Researcher: A phenylalanine on one of the target's strands lies at the heart of this site, with several binder side chains gathered around its ring. The target is a heat-shock protein from Photobacterium, and the binder is a nanobody, numbered sequentially along its chain.

Target: MKKNKFCILAMLALPLTGCFSNQHLLSESDQYVGEWVLEGGISIPGITKRQPGMIIEEDLGVAGFTGCNLFKGKVNLDDSAVNFTLPIMTHKMCLPEIVEQEQNIMNVLRHATNIEVVNETLVVDSGDRFLIFEKANKHI

Starting nanobody: QLQLVESGGGLVQAGGSMRLSCAASGSIIGDLMGWHRQAPGKQRELVAAIYIKFTSYDDSVKGRFTISRDNTKNTVYLQMNSLKVEDTAVYYCARIRLGRGADLYWGQGTQVTVSS

Here is the predicted structure of the unmutated complex.
């Protein structure tokens, strides 16, 4: 079942009130949709100016860049659970500090237990580590 | 013009404990705060970070160190337990203001020396 029962309590005291939870806005996943740039991320000098980060699509598809490799997959946001499934990744070799950043990004994403938007930042938390992303192009 | 002042460092025997404090001259609510350390001849490295309710630790200190904050006192703490000689370093409090053009602010550092 969709988990959300609709409880519309019309002030009109209609006896046929449907049960759902506050369903007058876009889905809760809309807050995660967009292009997200990793806070404190390292780019490869002279090769690309692309910042590490990810795009979360409306269908919850994920496409991202670690500073070294591209990755693709999905994020599942079922009720209070979060789970990134990122099976597709390129395999370029990079400088050690960029490889370390990549390992940290992928480890936190793949072991994520919580995702929140707070202060216009996206926080992905694995319990003992977190990543902060800022929204790209929020006002050009 | 936020100022950060570290305190609580000093000499401690291996296996011992120590608590560092970082007092900020203004509000730290909503800021990314952290502790870094620099041993002689080494690069400064992140030890622990705190953002809102979220915390992160370097693998070398996980389970031994705890970062915390008191927003009413504008203070960040680093509780260090089971200290090792390898933890000997100058410890710096850092603040990162988030957003485009983010600025990194450092305190002056406090020495931690762990003797065998």
């Amino acid at each position: 079942m969709k988990k959300n029962k609709f409880c519309i309590l019309a002030m009109l005291a209609l006896p046929l009130t449907g049960c759902f939870s506050n369903q007058h806005l876009l889905s809760e996943s809309d807050q995660y949709v967009g292009e997200w740039v990793l806070e404190g991320g390292i780019s490869i000098p002279g090769i690309t100016k692309r910042q590490p980060g990810m795009i979360i699509e409306e269908d919850l598809g994920v496409a991202g860049f670690t500073g070294c490799n591209l990755f693709k997959g999905k994020v599942n946001l079922d009720d209070s659970a979060v789970n990134f499934t990122l099976p597709i990744m390129t395999h370029k070799m990079c400088l050690p500090e960029i490889v370390e950043q990549e390992q940290n990004i992928m480890n936190v994403l793949r072991h994520a237990t919580n995702i929140e938007v707070v202060n216009e930042t996206l926080v992905v938390d694995s319990g003992d580590r977190f990543l902060i992303f800022e929204k790209a192009n929020k006002h050009i | 013009q936020l100022q950060l002042v570290e305190s609580g460092g000093g000499l401690v025997q291996a296996g011992g404990s120590m608590r560092l404090s970082c007092a900020a001259s203004g509000s730290i609510i909503g800021d990314l705060m952290g502790w870094h350390r620099q041993a002689p001849g080494k690069q400064r490295e992140l030890v622990a970070a705190i953002y809102i309710k979220f915390t992160s630790y370097d693998d070398s200190v996980k389970g031994r160190f705890t970062i915390s904050r008191d927003n009413t006192k504008n203070t960040v703490y680093l509780q260090m337990n089971s200290l090792k000689v390898e933890d000997t370093a100058v410890y710096y409090c850092a603040r990162i203001r988030l957003g485009r053009g983010a600025d990194l602010y450092w305190g002056q550092g406090t020495q931690v020396t762990v003797s065998s």

Modeller: That is the target's F130, which forms a hydrophobic patch with V123 and I132, bordered largely by acidic residues. All structures and binding outcomes here are computed, not measured.

Researcher: Does the G30N/Y51F/F54Y/I96K mutant bind less or more avidly than the starting nanobody?

Modeller: More avidly, by prediction, so it becomes the best design so far. In CDR2, F51 gives up a hydrogen bond to the target's T121 but still covers the patch. Y54 adds hydrogen bonds to the target's N114 and E116, while binder K53 loses its salt bridge to E116. In CDR3, K96 pairs with the target's E39, and N30 in CDR1 makes no lasting contact. The new polar contacts may help, but no single change can be credited.

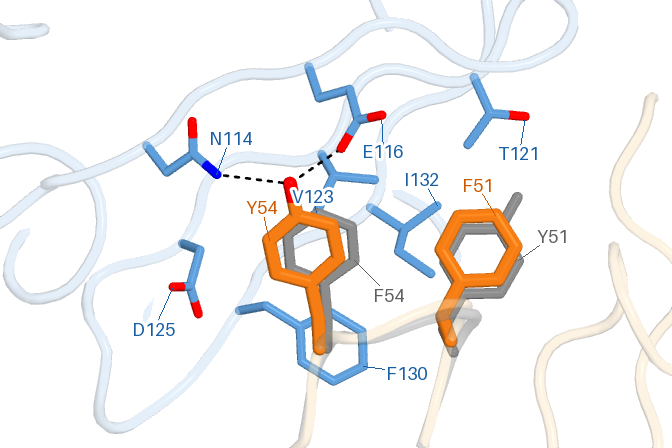
F54Y and Y51F, old side chains gray and new ones orange, with target residues including N114, E116, T121 and F130 in blue. These views use one predicted model apiece and draw its polar contacts as dashes; the description keeps to bonds found in a majority of the models.

Researcher: Compare S56G with the best design so far: which binds more tightly?

Modeller: Neither; their predicted binding looks equivalent, and S56 stays. Glycine loses most of this CDR2 position's contact with the target's F130, while binder Y57 gains a backbone hydrogen bond to the target's D128, perhaps compensating.

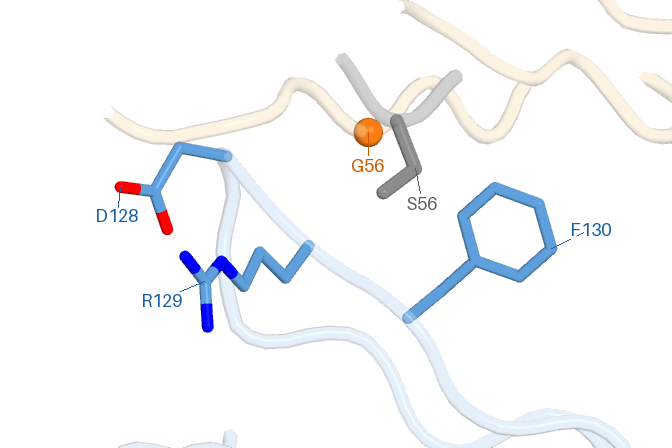
S56G beside the target's D128, R129 and F130.

Researcher: How does S56Q/L98I affect the thermodynamic favourability of binding?

Modeller: It goes up in the prediction, and both changes are kept. Q56 lies against the target's R129 and F130 and hydrogen-bonds to the F130 backbone. In CDR3, I98 adds the target's T121 and E134 to leucine's contacts. Either gain could outweigh the packing lost by framework residues A49 and K62.

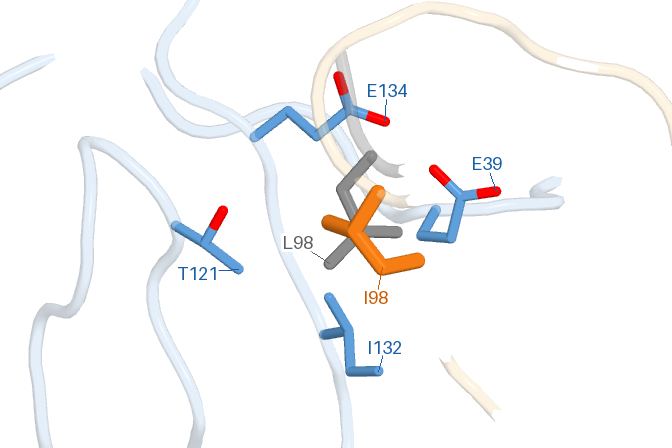
L98I among the target's E39, T121, I132 and E134.

Researcher: Would F51Y/Y54R be a step backward?

Modeller: Yes, predicted binding worsens. Y51 regains the hydrogen bond to the target's T121, and R54 forms salt bridges with its E116 and D125. Those charge pairs may not repay the loss of an aromatic ring beside the patch, though the two changes are not separated.

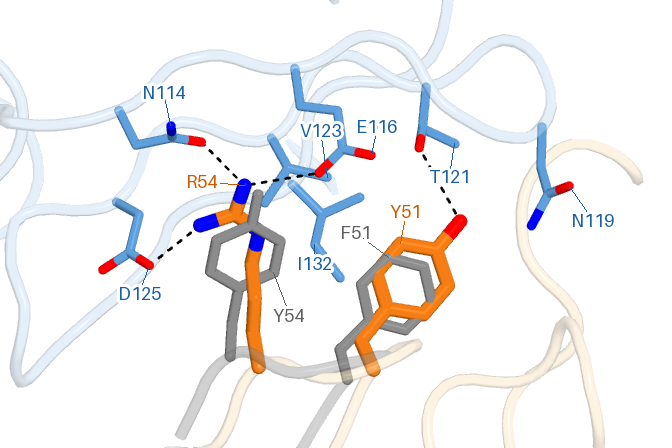
Y54R and F51Y near the target's N114, E116, T121 and D125.

Researcher: In which direction does F51Y/K53T/Q56Y/R100A push binding?

Modeller: Downward, as modelled. Y51 again bonds to the target's T121, but Y56 lacks glutamine's hydrogen bond to the F130 backbone, and binder I98 leaves the target's I132. Binder positions 53 and 100 have little or no contact before or after. The missing backbone bond is one plausible cause.

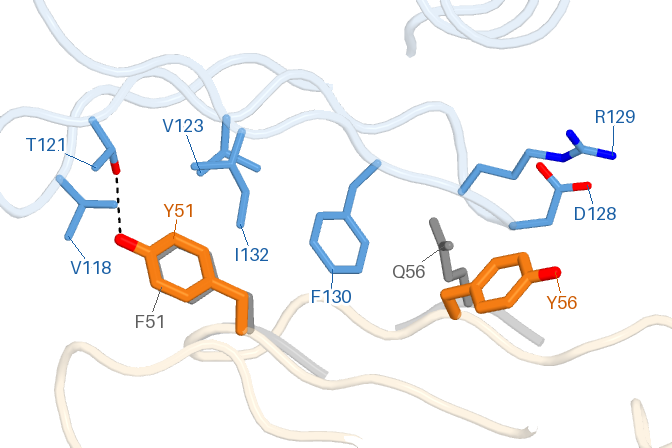
F51Y and Q56Y with the target's T121, V123, R129 and F130.

Researcher: Does the G99P mutant bind less or more avidly than the best design so far?

Modeller: More avidly, the prediction says, and P99 is carried forward. Glycine's backbone hydrogen bond to the target's E134 gives way to proline resting against that residue. Binder R100 now makes a backbone bond to E134 and a salt bridge to the target's E120, although I98 loses the target's I132. Proline may stiffen CDR3 in a shape that presents R100.

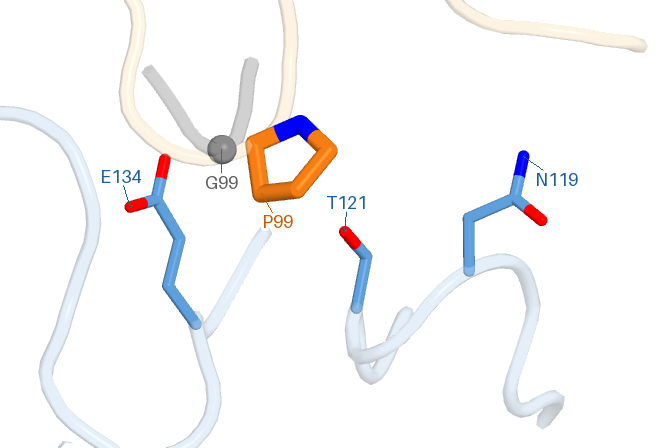
G99P beside the target's N119, T121 and E134.

Researcher: Which binds more tightly, F51Q/Y57R or the best design so far?

Modeller: The best design so far, by a wide predicted margin. Q51 loses the target's T121 and V123, and binder Y54 loses its bond to the target's N114. Position 57 only grazes the target's D128 either way, so poorer coverage of the hydrophobic patch by a polar side chain seems the likelier cause.

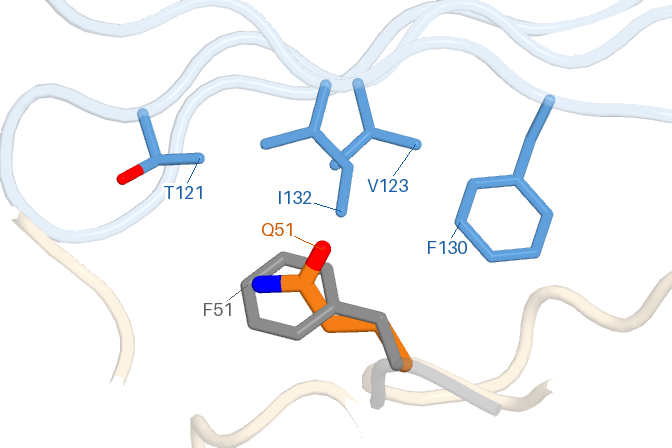
F51Q facing the target's T121, V123, F130 and I132.

Researcher: What does Y54I do to the favourability of binding?

Modeller: It falls sharply in the prediction. Tyrosine lies against the target's V123, D125 and F130 while bonding to N114 and E116. The mutant cannot be placed reliably, so its contacts are unknown, but isoleucine has neither the flat ring nor the hydroxyl for that double role.

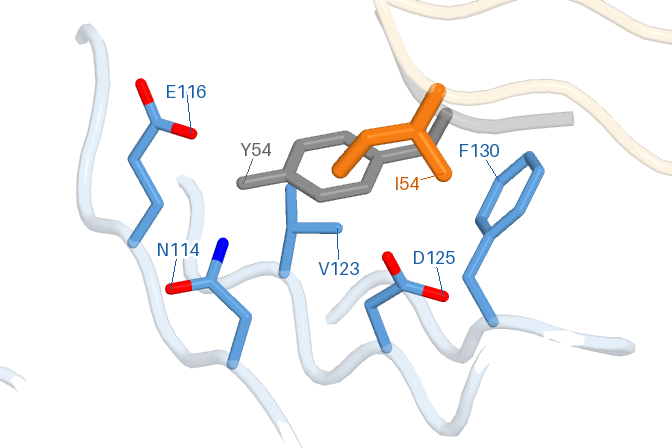
Y54I with the target's N114, E116, V123, D125 and F130.

Researcher: Would I52F/Q56D set this binder back?

Modeller: Yes, computed binding is far worse. Position 52 in CDR2 still touches the target's V118. D56 gains a salt bridge to the target's R129 but loses the F130 backbone bond. Aspartate may be too short, or poorly suited beside the target's D128, though the bulkier F52 could also contribute.

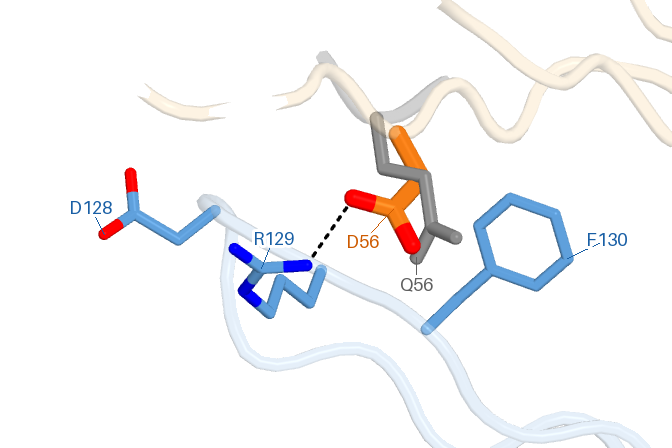
Q56D beside the target's D128, R129 and F130.

Researcher: Which way does L32F/K53R move binding?

Modeller: Downward, by prediction. F32 in CDR1 meets the target's F130 and I132 just as leucine does, and R53 gains a salt bridge to its E116. These contacts do not explain the decline.

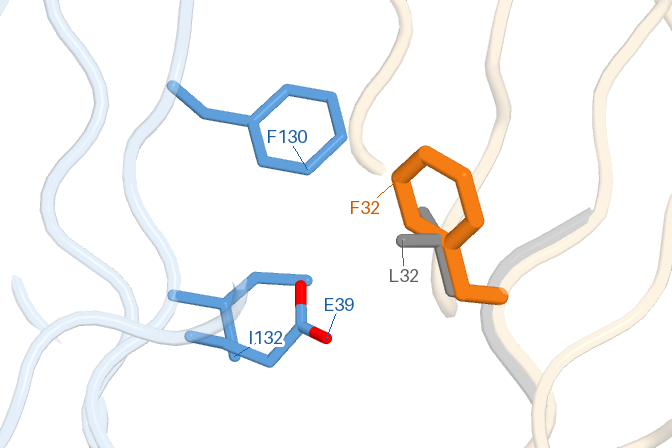
L32F near the target's E39, F130 and I132.

Researcher: Is I50V/Q56R a less or more avid binder than the best design so far?

Modeller: It is predicted to be much less avid. V50 in CDR2 loses a faint contact with the target's F130. R56 still touches that residue but loses the bond to its backbone and the contact with the target's R129, whose positive charge may repel it.

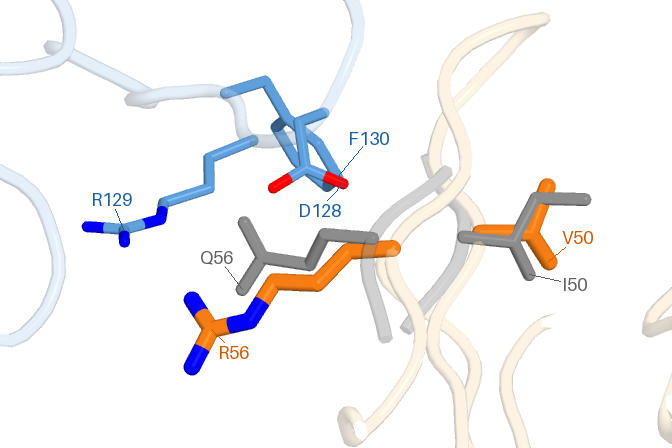
Q56R and I50V with the target's D128, R129 and F130.

Researcher: Between I98N and the best design so far, which holds the target more tightly?

Modeller: The best design so far is expected to. I98 rests against the target's E39 and T121, whereas asparagine only brushes T121. This lone change suggests that nonpolar bulk is useful here, even against polar neighbours.

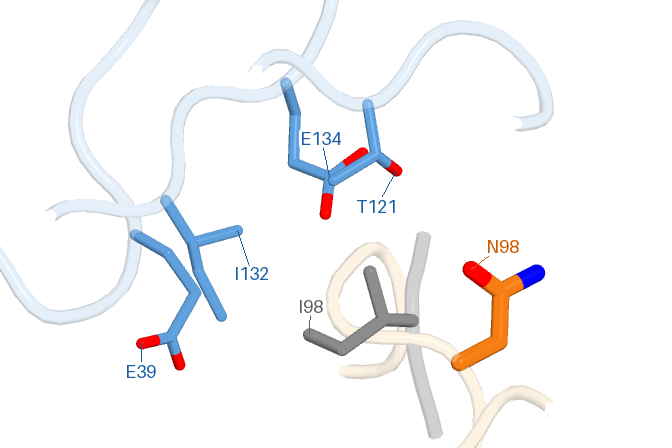
I98N among the target's E39, T121, I132 and E134.

Researcher: How is the favourability of binding affected by F51R/T55Y?

Modeller: It goes down, as computed. R51 hydrogen-bonds to the target's T121 but leaves V123, and position 55 remains marginal. Binder N30 gains contact with the target's N119 and K53 with its E116, yet CDR3 loses packing against T121 and E134. A charge probably suits the hydrophobic patch poorly.

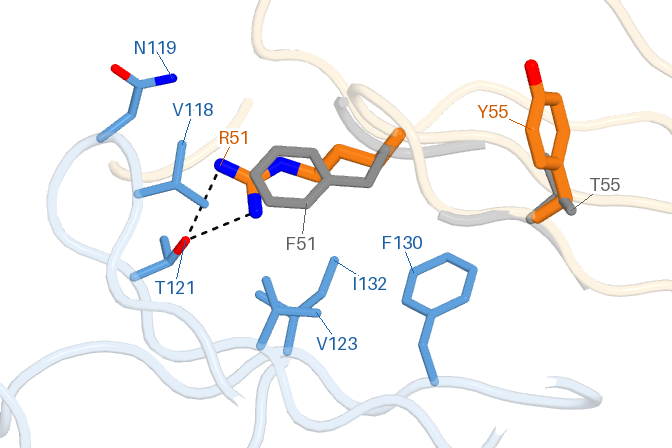
F51R and T55Y near the target's T121, V123, F130 and I132.

Researcher: Would I29A/F51Y/I52L/L104T be a step backward?

Modeller: No, the prediction is more like standing still, and none is kept. Y51 covers the target's V123, F130 and I132, L52 retains its V118, and binder positions 29 and 104 stay off the interface. Tyrosine thus seems tolerable at 51, which cautions against blaming it for the earlier losses.

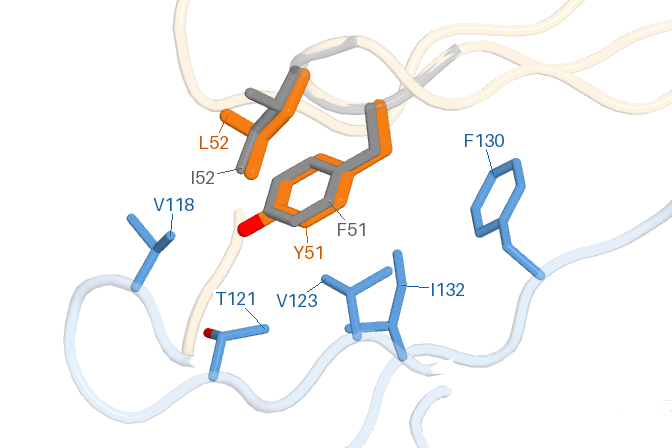
F51Y and I52L with the target's V118, T121, V123, F130 and I132.

Researcher: In which direction does F51H/Y54F/T55N/R100S push binding?

Modeller: Steeply downward in the prediction, with no trustworthy binding geometry. The changes make position 51 more polar, remove the hydroxyl at 54, alter the marginal position 55 and take away the arginine that reaches the target's E120 and N137. Their shares of the loss cannot be separated.

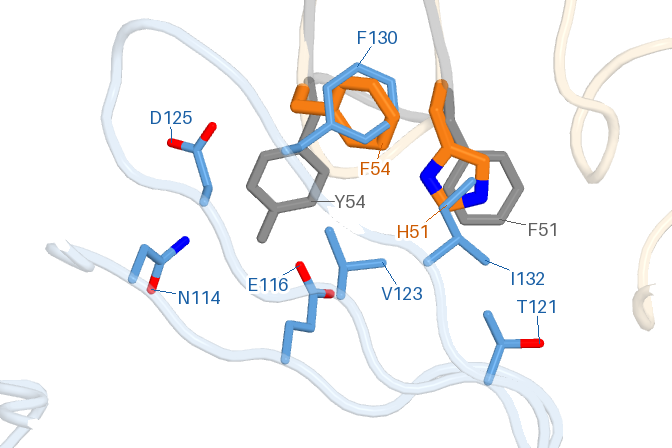
Y54F and F51H, laid onto the earlier design's pose, with the target's N114, E116, V123 and F130.

Researcher: Which design comes out best overall?

Modeller: The one carrying G30N/Y51F/F54Y/S56Q/I96K/L98I/G99P. It is predicted to bind far better than the start, with a confidently modelled interface.

Final nanobody: QLQLVESGGGLVQAGGSMRLSCAASGSIINDLMGWHRQAPGKQRELVAAIFIKYTQYDDSVKGRFTISRDNTKNTVYLQMNSLKVEDTAVYYCARKRIPRGADLYWGQGTQVTVSS

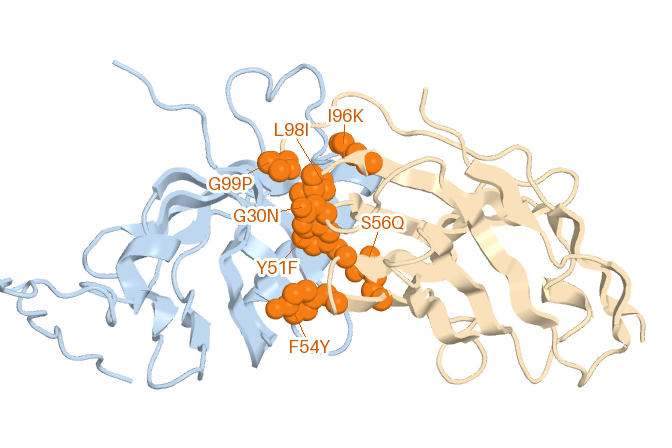
The whole final complex, target pale blue and binder pale orange, with side chains that differ from the start as orange spheres.

Researcher: What does this target want from a binder?

Modeller: The predictions favour hydrophobic cover for the target's V123, F130 and I132, supplied by an aromatic ring at binder position 51 and leucine at 32, with an aliphatic residue at 52 against the target's V118. At the patch's edge, they favour side chains that both pack and hydrogen-bond: tyrosine at 54 for the target's N114 and E116, and glutamine at 56 for its F130 backbone.

In CDR3, they favour isoleucine at 98 and proline at 99, with K96 and R100 meeting the target's E39 and E120. Framework D59 and K62 pair with the target's R129 and D128.

They argue against isoleucine at 54, asparagine at 98 and, on evidence from combined changes, glutamine at 51 or charges at 51, 54 and 56. Several mutants gain a salt bridge and still lose predicted affinity, so avoid trading ring packing or the backbone hydrogen bond for a charge pair.